# Fitting a nanobody to a tail assembly chaperone

A phenylalanine stands out on one helix of this tail assembly chaperone, offering its aromatic ring amid aliphatic and polar neighbours. Here we follow a nanobody modelled against that surface.

Target sequence: MASFSLDNIRTAAEAKYGSTDIELGDDTIRLLNPLRLPKAKRTALSQLQDRMGGEDADQEELLSEAIRLVAEHPKAADKLLKEVGGDLAVLAEIFDRYGKGAQVGEASASAT

Starting nanobody: QVQLVESGGGLAKPGGSLRLSCVATGTIYSILAMGWYRQAPGKDRELVAEIFLFGSINYADSVKGRFTISRDDAKNAVYLQMSDLKSEDTAVYYCNILALYIEGGRLKSKSYWGQGTRVTVSS

In silico complex, binder last:
């Protein structure tokens, strides 16, 4: 067995918990994996997820709030939301891609 | 339109283990949460475990420390590893997925349910 340096561990974490990147012209909008967020934002995401389960929840607004929490910085979120422009299909597709890329807590199905 | 197929149920002895699997097929429209519920004879369906898009995990108190939920988003699959099984765990276990859908021009969420897989823990 080999020991691992902290830098090697950081590199593995960055590869495993990568961002979802969206190209907008010359800009790249990065939506960060939840494990790469500060604790305050992880807590806010948890509270937002609770609201997503509500029977009459406005998912368009909740997903817009989620973009503001997971975007690398506030200007990135604002730019992305402006380009989405209330297009529900685009918004849903962003989170389909984000969920598949964010693989939090994932284990390989083949391991059984 | 989403279809869920559970597998892995069966007969176990007290103290034993089972692993449940659920695979979602069909057109999947942004999954917000995946989980397992169970219903014992004469009782209401109850949450066992769920895992959310953003990583929160919620377990029923009765299974905490004995059951582990995991998911594989690339395969749209969720798993439940059950250990230290007790007679109280006897139930039909249902896979559940909360996913986005559009109704009346609004973006909403909807739960999809599997057919269930029976778990029996012999006394």
């Amino acid at each position: 067995m080999a020991s691992f340096s902290l830098d090697n561990i950081r590199t593995a974490a960055e590869a495993k918990y990568g961002s979802t990147d969206i190209e907008l012209g010359d800009d790249t909008i990065r939506l960060l994996n939840p494990l790469r967020l500060p604790k305050a934002k992880r807590t806010a995401l948890s509270q937002l997820q609770d609201r997503m389960g509500g029977e009459d929840a406005d998912q368009e607004e909740l997903l817009s709030e989620a973009i503001r929490l997971v975007a690398e910085h506030p200007k990135a979120a604002d730019k992305l939301l402006k380009e989405v422009g209330g297009d529900l299909a685009v918004l849903a597709e962003i989170f389909d891609r984000y969920g598949k890329g964010a693989q939090v807590g994932e284990a390989s199905a083949s391991a059984t | 339109q989403v279809q869920l197929v559970e597998s892995g149920g069966g007969l176990a002895k007290p103290g034993g283990s089972l692993r449940l699997s659920c695979v979602a097929t069909g057109t999947i429209y942004s999954i917000l949460a995946m989980g397992w519920y169970r219903q014992a004879p004469g009782k209401d369906r109850e949450l066992v475990a769920e895992i959310f898009l953003f990583g929160s995990i919620n377990y029923a108190d009765s299974v905490k420390g004995r059951f582990t939920i995991s998911r594989d988003d690339a395969k749209n699959a969720v798993y439940l590893q059950m250990s230290d099984l007790k007679s109280e765990d006897t139930a039909v276990y249902y896979c559940n997925i909360l996913a986005l859908y559009i109704e009346g021009g609004r973006l909403k969420s909807k739960s999809y349910w599997g057919q269930g897989t029976r778990v029996t823990v012999s006394s």

All structures and binding outcomes are computational estimates, and none has been measured. Numbering runs sequentially along each chain, without an antibody scheme. Mutations are always in the nanobody, and each mutant is compared with its parent, the best design so far.

## F54Y

Phe54, in CDR2, packs against target Leu45, Gln49, Met52, Ala66, Phe95 and Tyr98, and its backbone hydrogen-bonds to Gln49. With tyrosine here, predicted binding is weaker, and the parent stays.

No reliable pose emerges, so contacts cannot explain the result. The added hydroxyl may be awkward in such hydrophobic surroundings.

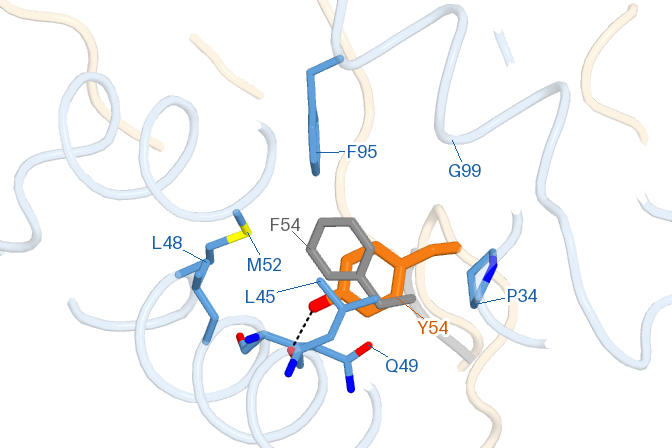
F54Y near target Leu45, Gln49 and Phe95, with the old side chain gray, the new one orange and target residues blue. In every panel, a dashed line is a polar contact in that particular model; the text counts only contacts that most of the models share.

## F54V

Small, branched valine replaces the same ring, which spans the target from Leu45 to Tyr98. Predicted affinity is about unchanged, so Phe54 remains.

Val54 retains target Gln49, Phe95 and Tyr98, including the backbone bond. The pose shifts, bringing binder Leu32 and Leu53 onto Phe95, which may compensate for the lost contacts.

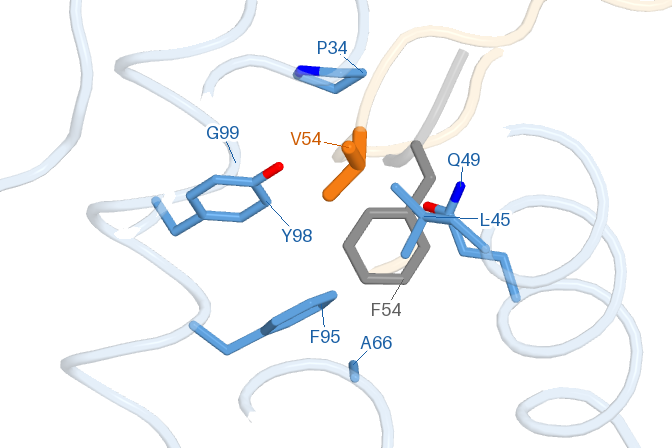
F54V among target Leu45, Gln49, Phe95 and Tyr98.

## Y29E and L53H

Tyr29 in CDR1 rests on target Ala92, while Leu53 in CDR2 only grazes target Gln49, Phe95 and Gly99. Together these mutations are expected to hurt, and neither is kept.

His53 packs against target Phe95, Asp96 and Gly99. Glu29 leaves Ala92 and just reaches Asp96, with which binder Ser30 loses contact. Bringing two acids together could be costly, but either mutation may be responsible.

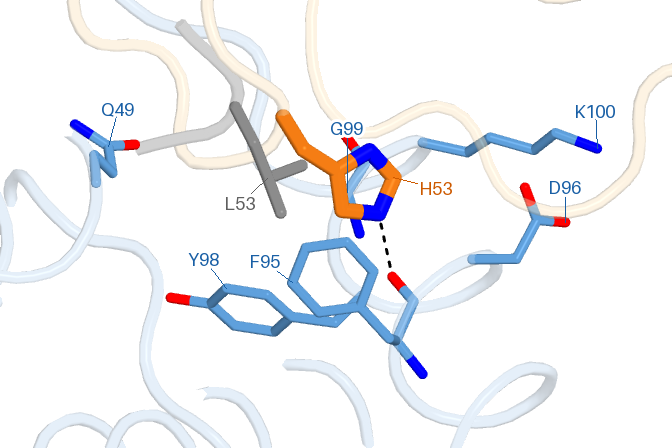
L53H beside target Phe95, Asp96 and Gly99.

## S30A

Ser30 in CDR1 hydrogen-bonds to the target backbone at Ala92 and Asp96 and packs against Asp96. Alanine removes its hydroxyl. The modelled interface improves, and this mutant becomes the parent.

Ala30 sits against target Phe95 and Asp96. A helix backbone largely satisfies its own hydrogen bonds, so the hydroxyl may have offered less than a snug methyl group does.

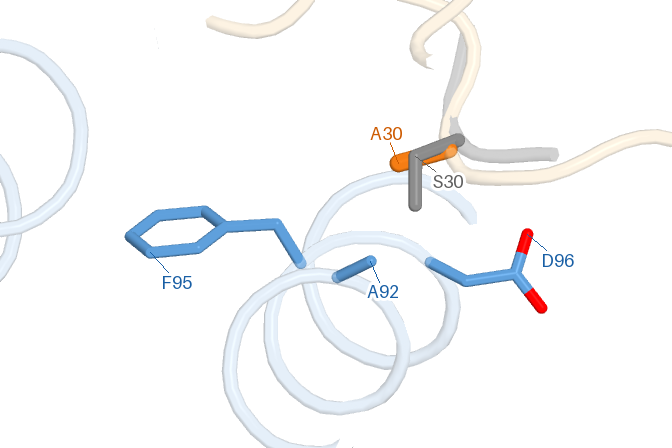
S30A beside target Ala92, Phe95 and Asp96.

## F54Y

Tyrosine now enters the Ala30 parent, where Phe54 still lies between target Leu45, Met52, Ala66 and their neighbours. Predicted affinity falls sharply, leaving the parent in place.

Tyr54 loses target Met52, Ala66 and the backbone bond to Gln49. The pose shifts and binder Ala30 comes off target Phe95, suggesting that the hydroxyl cannot fit without disturbing nearby packing.

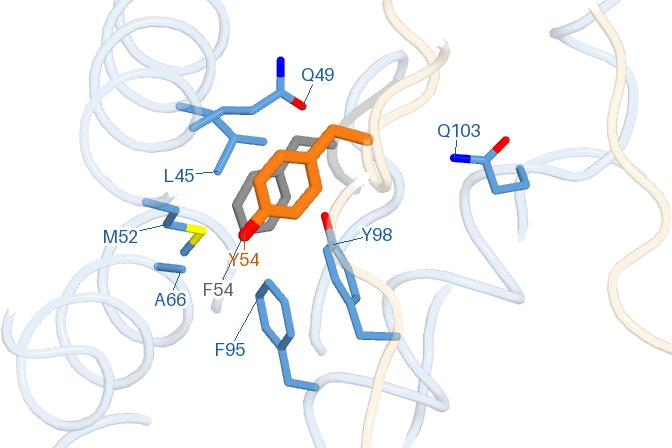
F54Y with target Gln49, Met52, Ala66 and Phe95.

## F52W and G105D

Phe52 in CDR2 leans on target Gln49, and Gly105 in CDR3 lightly brushes target Leu88. The predicted effect is positive, and both mutations are carried forward.

Trp52 keeps Gln49 and extends to target Met52, whereas Asp105 still hardly meets Leu88. The broader ring is a plausible contributor, but the pair does not show which mutation matters.

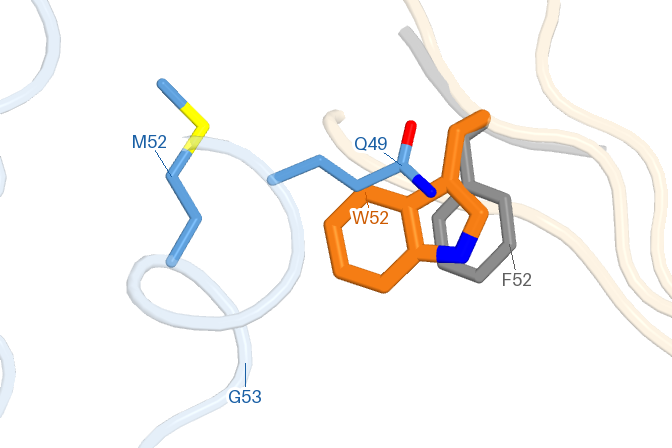
F52W beside target Gln49 and Met52.

## R106S

Arg106 in CDR3 makes only glancing contact with target Asp56 and Leu88. Serine leaves predicted binding much the same and is not adopted.

Ser106 just brushes Leu88. Despite the nearby acid, the arginine's charge apparently contributes little.

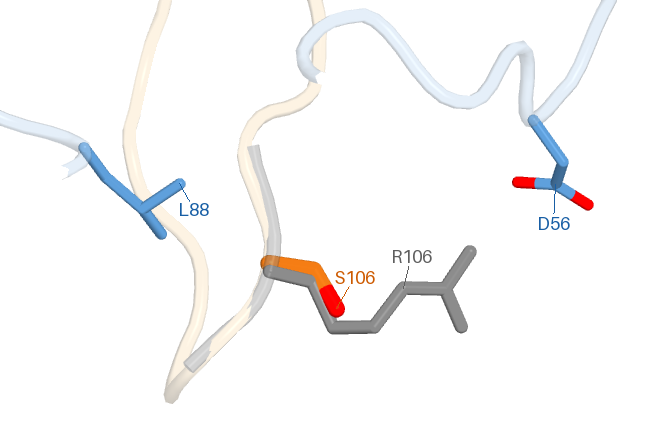
R106S near target Asp56 and Leu88.

## A30N and L32T

Both mutations add polarity to CDR1, where Ala30 meets target Phe95 and Asp96, and Leu32 skims target Met52, Gln59 and Leu63. The modelled interface deteriorates badly, so the parent is retained.

Asn30 gives up Phe95, packing on target Ala92 and bonding to Asp96 through its backbone. Thr32 contacts Met52, but binder Trp52 and Phe54 both lose it. Disrupted hydrophobic packing is a likely cause, though neither mutation can be singled out.

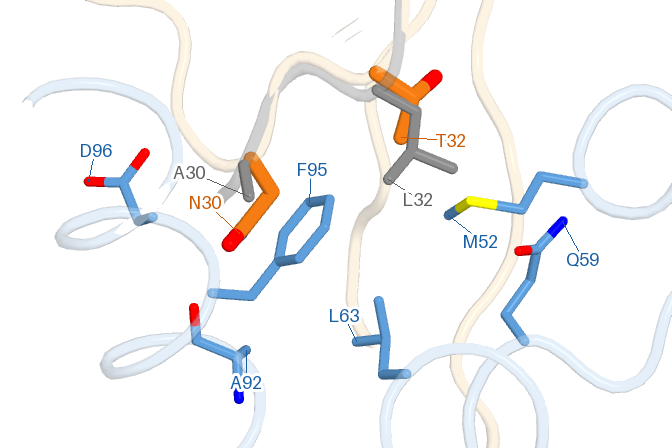
A30N and L32T near target Met52, Ala92, Phe95 and Asp96.

## L53M and S109K

In this parent, Leu53 packs on target Phe95, and Ser109 in CDR3 contacts and hydrogen-bonds to target Gln59. Predicted binding is weaker with the pair, which is dropped.

Met53 preserves the Phe95 contact. Lys109 leaves Gln59 for target Gly53 and the backbone of target Gly54, while binder Trp52 and Phe54 lose target Met52. These losses may outweigh the new hydrogen bond, whichever mutation drives them.

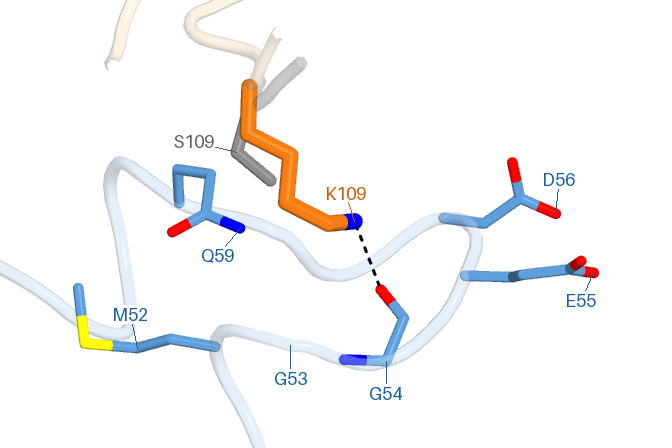
S109K near target Gly53, Gly54 and Gln59.

## F54Y

Phe54 now contacts target Pro34, Leu45, Met52, Ala66, Phe95 and Tyr98. In this setting, tyrosine has a strongly negative predicted effect and is discarded.

Tyr54 gains target Gln49 but loses Pro34 and Ala66. As before, the polar tip seems poorly suited to this nonpolar pocket.

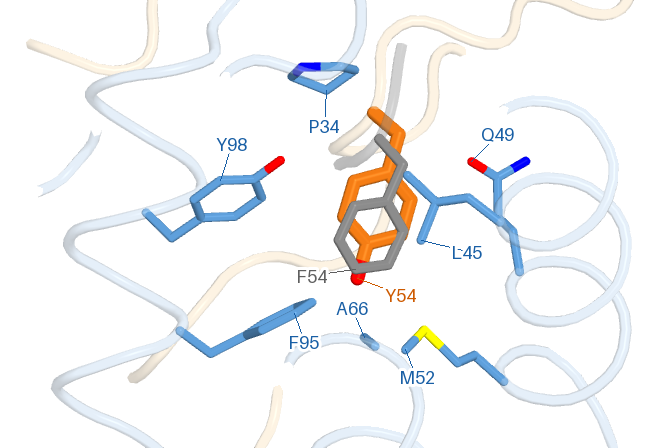
F54Y among target Pro34, Gln49, Ala66 and Phe95.

## F54G

Glycine removes the side chain that reaches target Pro34, Ala66 and Phe95. Predicted affinity drops steeply, and the parent stands.

The model yields no dependable pose to inspect. An empty pocket and a more flexible CDR2 are both possible reasons.

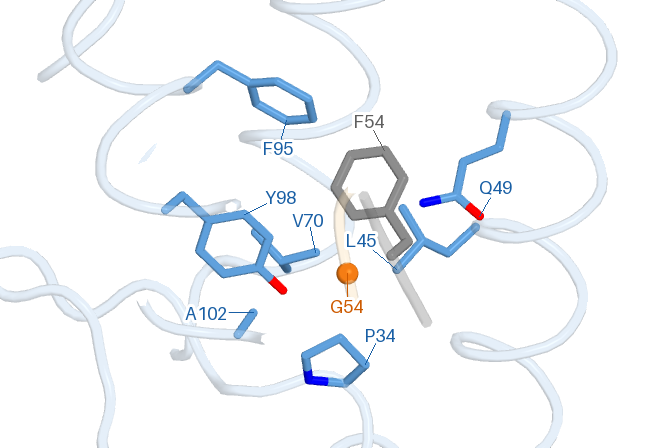
F54G with target Pro34, Leu45, Phe95 and Tyr98.

## F54M

Methionine offers a flexible hydrophobic chain in place of the ring lying against target Pro34, Met52, Ala66 and Tyr98. It is expected to hurt and is not kept.

Met54 loses those contacts, touching target Leu45, Gln49 and Phe95, and binder Ala30 slips off Phe95. Since smaller valine was tolerated in an earlier parent, shape or rigidity may matter more than bulk.

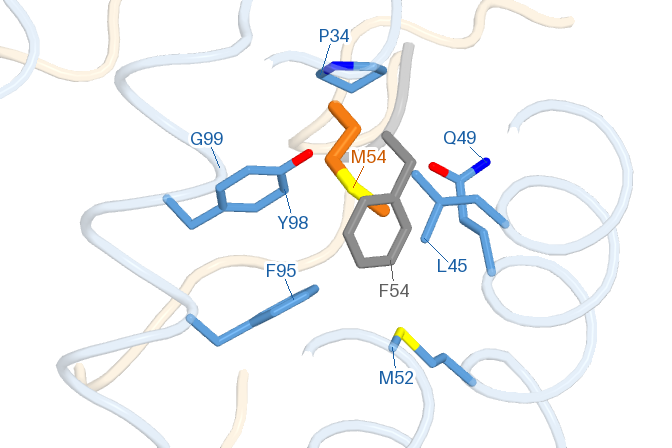
F54M beside target Leu45, Gln49 and Phe95.

## L107E

Leu107 in CDR3 packs against target Gln59, Glu60 and Leu88 and shares a backbone-to-backbone hydrogen bond with Gln59. Glutamate makes predicted binding much weaker, so leucine stays.

Glu107 still touches Leu88, but lies close to target Asp58 and Glu60. The backbone bond disappears and the pose shifts, probably because like charges repel.

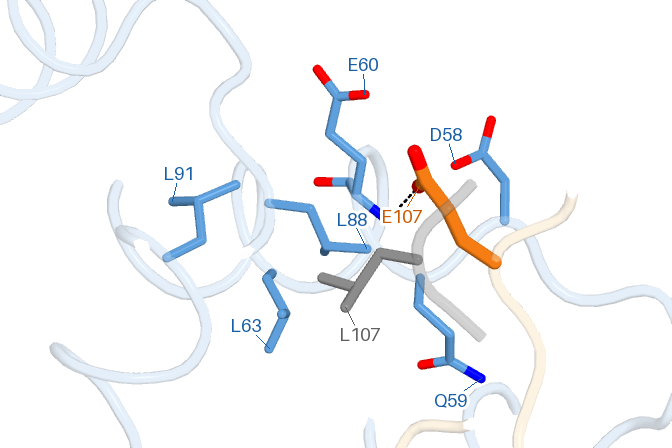
L107E near target Asp58, Gln59, Glu60 and Leu88.

## Y29L

Tyr29, resting on target Ala92, is exchanged for leucine. Predicted affinity rises, making this mutant the new parent.

Leu29 packs on the same alanine, so the contacts do not explain the gain. A compact aliphatic group may simply suit that small nonpolar surface.

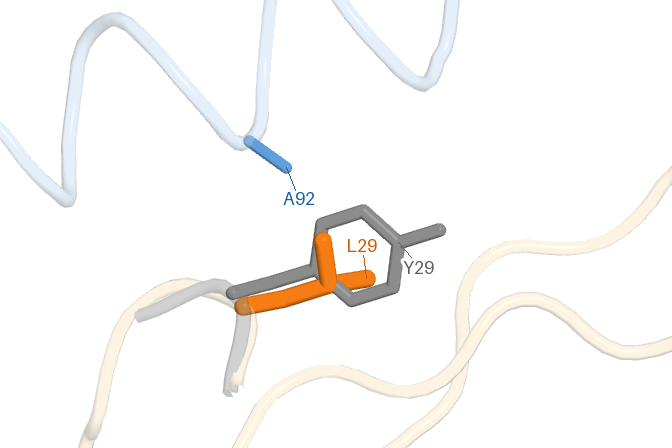
Y29L beside target Ala92.

## W52G

Glycine strips away the Trp52 ring that covers target Gln49 and Met52. The modelled interface holds roughly steady, and Trp52 is retained.

Gly52 scarcely reaches Gln49. Binder Ser56 loses its hydrogen bond to that glutamine, but the backbones of binder Leu32 and Leu53 form new ones, perhaps offsetting the missing ring. This cautions against crediting tryptophan alone for the earlier gain.

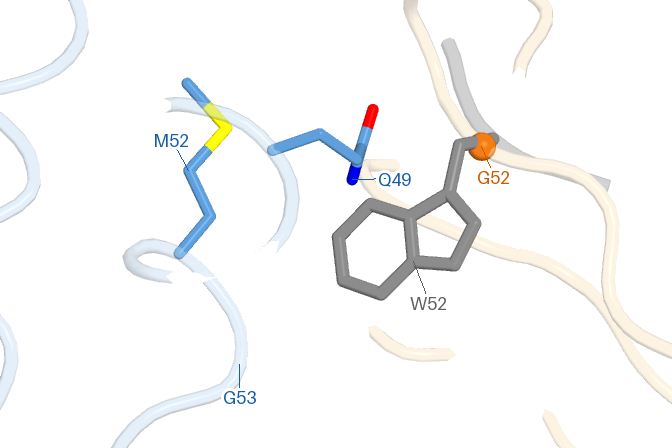
W52G near target Gln49 and Met52.

## A30M and S109T

Both mutations enlarge small residues: Ala30, against target Phe95 and Asp96, and Ser109, hydrogen-bonded to target Gln59. The predicted effect is strongly negative, and the parent is unchanged.

Met30 additionally reaches target Leu63, while Thr109 touches Gln59 without the hydrogen bond. The pose shifts, taking binder Leu100 off target Leu63 and Ala92, and binder Phe54 off target Met52. Crowding and the lost bond are both plausible causes.

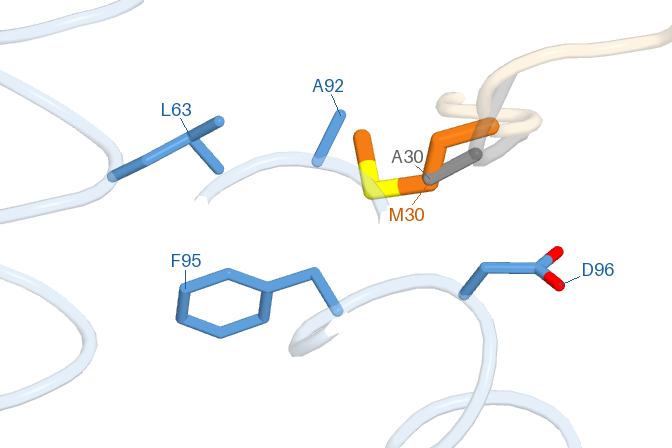
A30M among target Leu63, Phe95 and Asp96.

## What this target wants

The best design carries Y29L, S30A, F52W and G105D. Its predicted binding is far stronger than the starting nanobody's, and its interface is modelled with confidence.

Final nanobody: QVQLVESGGGLAKPGGSLRLSCVATGTILAILAMGWYRQAPGKDRELVAEIWLFGSINYADSVKGRFTISRDDAKNAVYLQMSDLKSEDTAVYYCNILALYIEGDRLKSKSYWGQGTRVTVSS

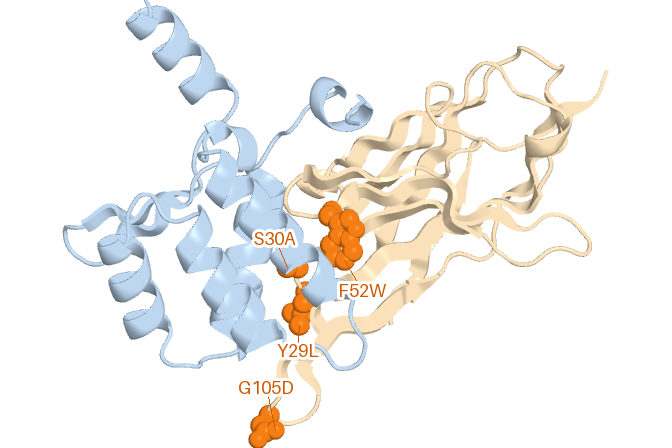
The final complex, with the target pale blue, the nanobody pale orange and side chains that differ from the start as orange spheres.

The predictions favor phenylalanine at binder position 54, filling the pocket lined by target Pro34, Leu45, Met52, Ala66, Phe95 and Tyr98. Valine is tolerated in the starting design, whereas tyrosine, methionine and glycine fare worse. Along the target helix bearing Ala92 and Phe95, they favor nonpolar CDR1 residues: leucine at 29 and little alanine at 30. Larger residues at 30 fare poorly, though only tested alongside other mutations.

In CDR3, binder Leu100, Ile102 and Leu107 supply hydrophobic packing around target Leu63 and Leu88. Binder Leu107 and Ser109 hydrogen-bond to target Gln59, and binder Lys108 forms a salt bridge with target Asp56. Positions 52 and 106 appear more forgiving. Above all, the predictions favor preserving this packing and avoiding both a hydroxyl on the ring at 54 and an acid at 107, beside the target's acidic Asp58 and Glu60.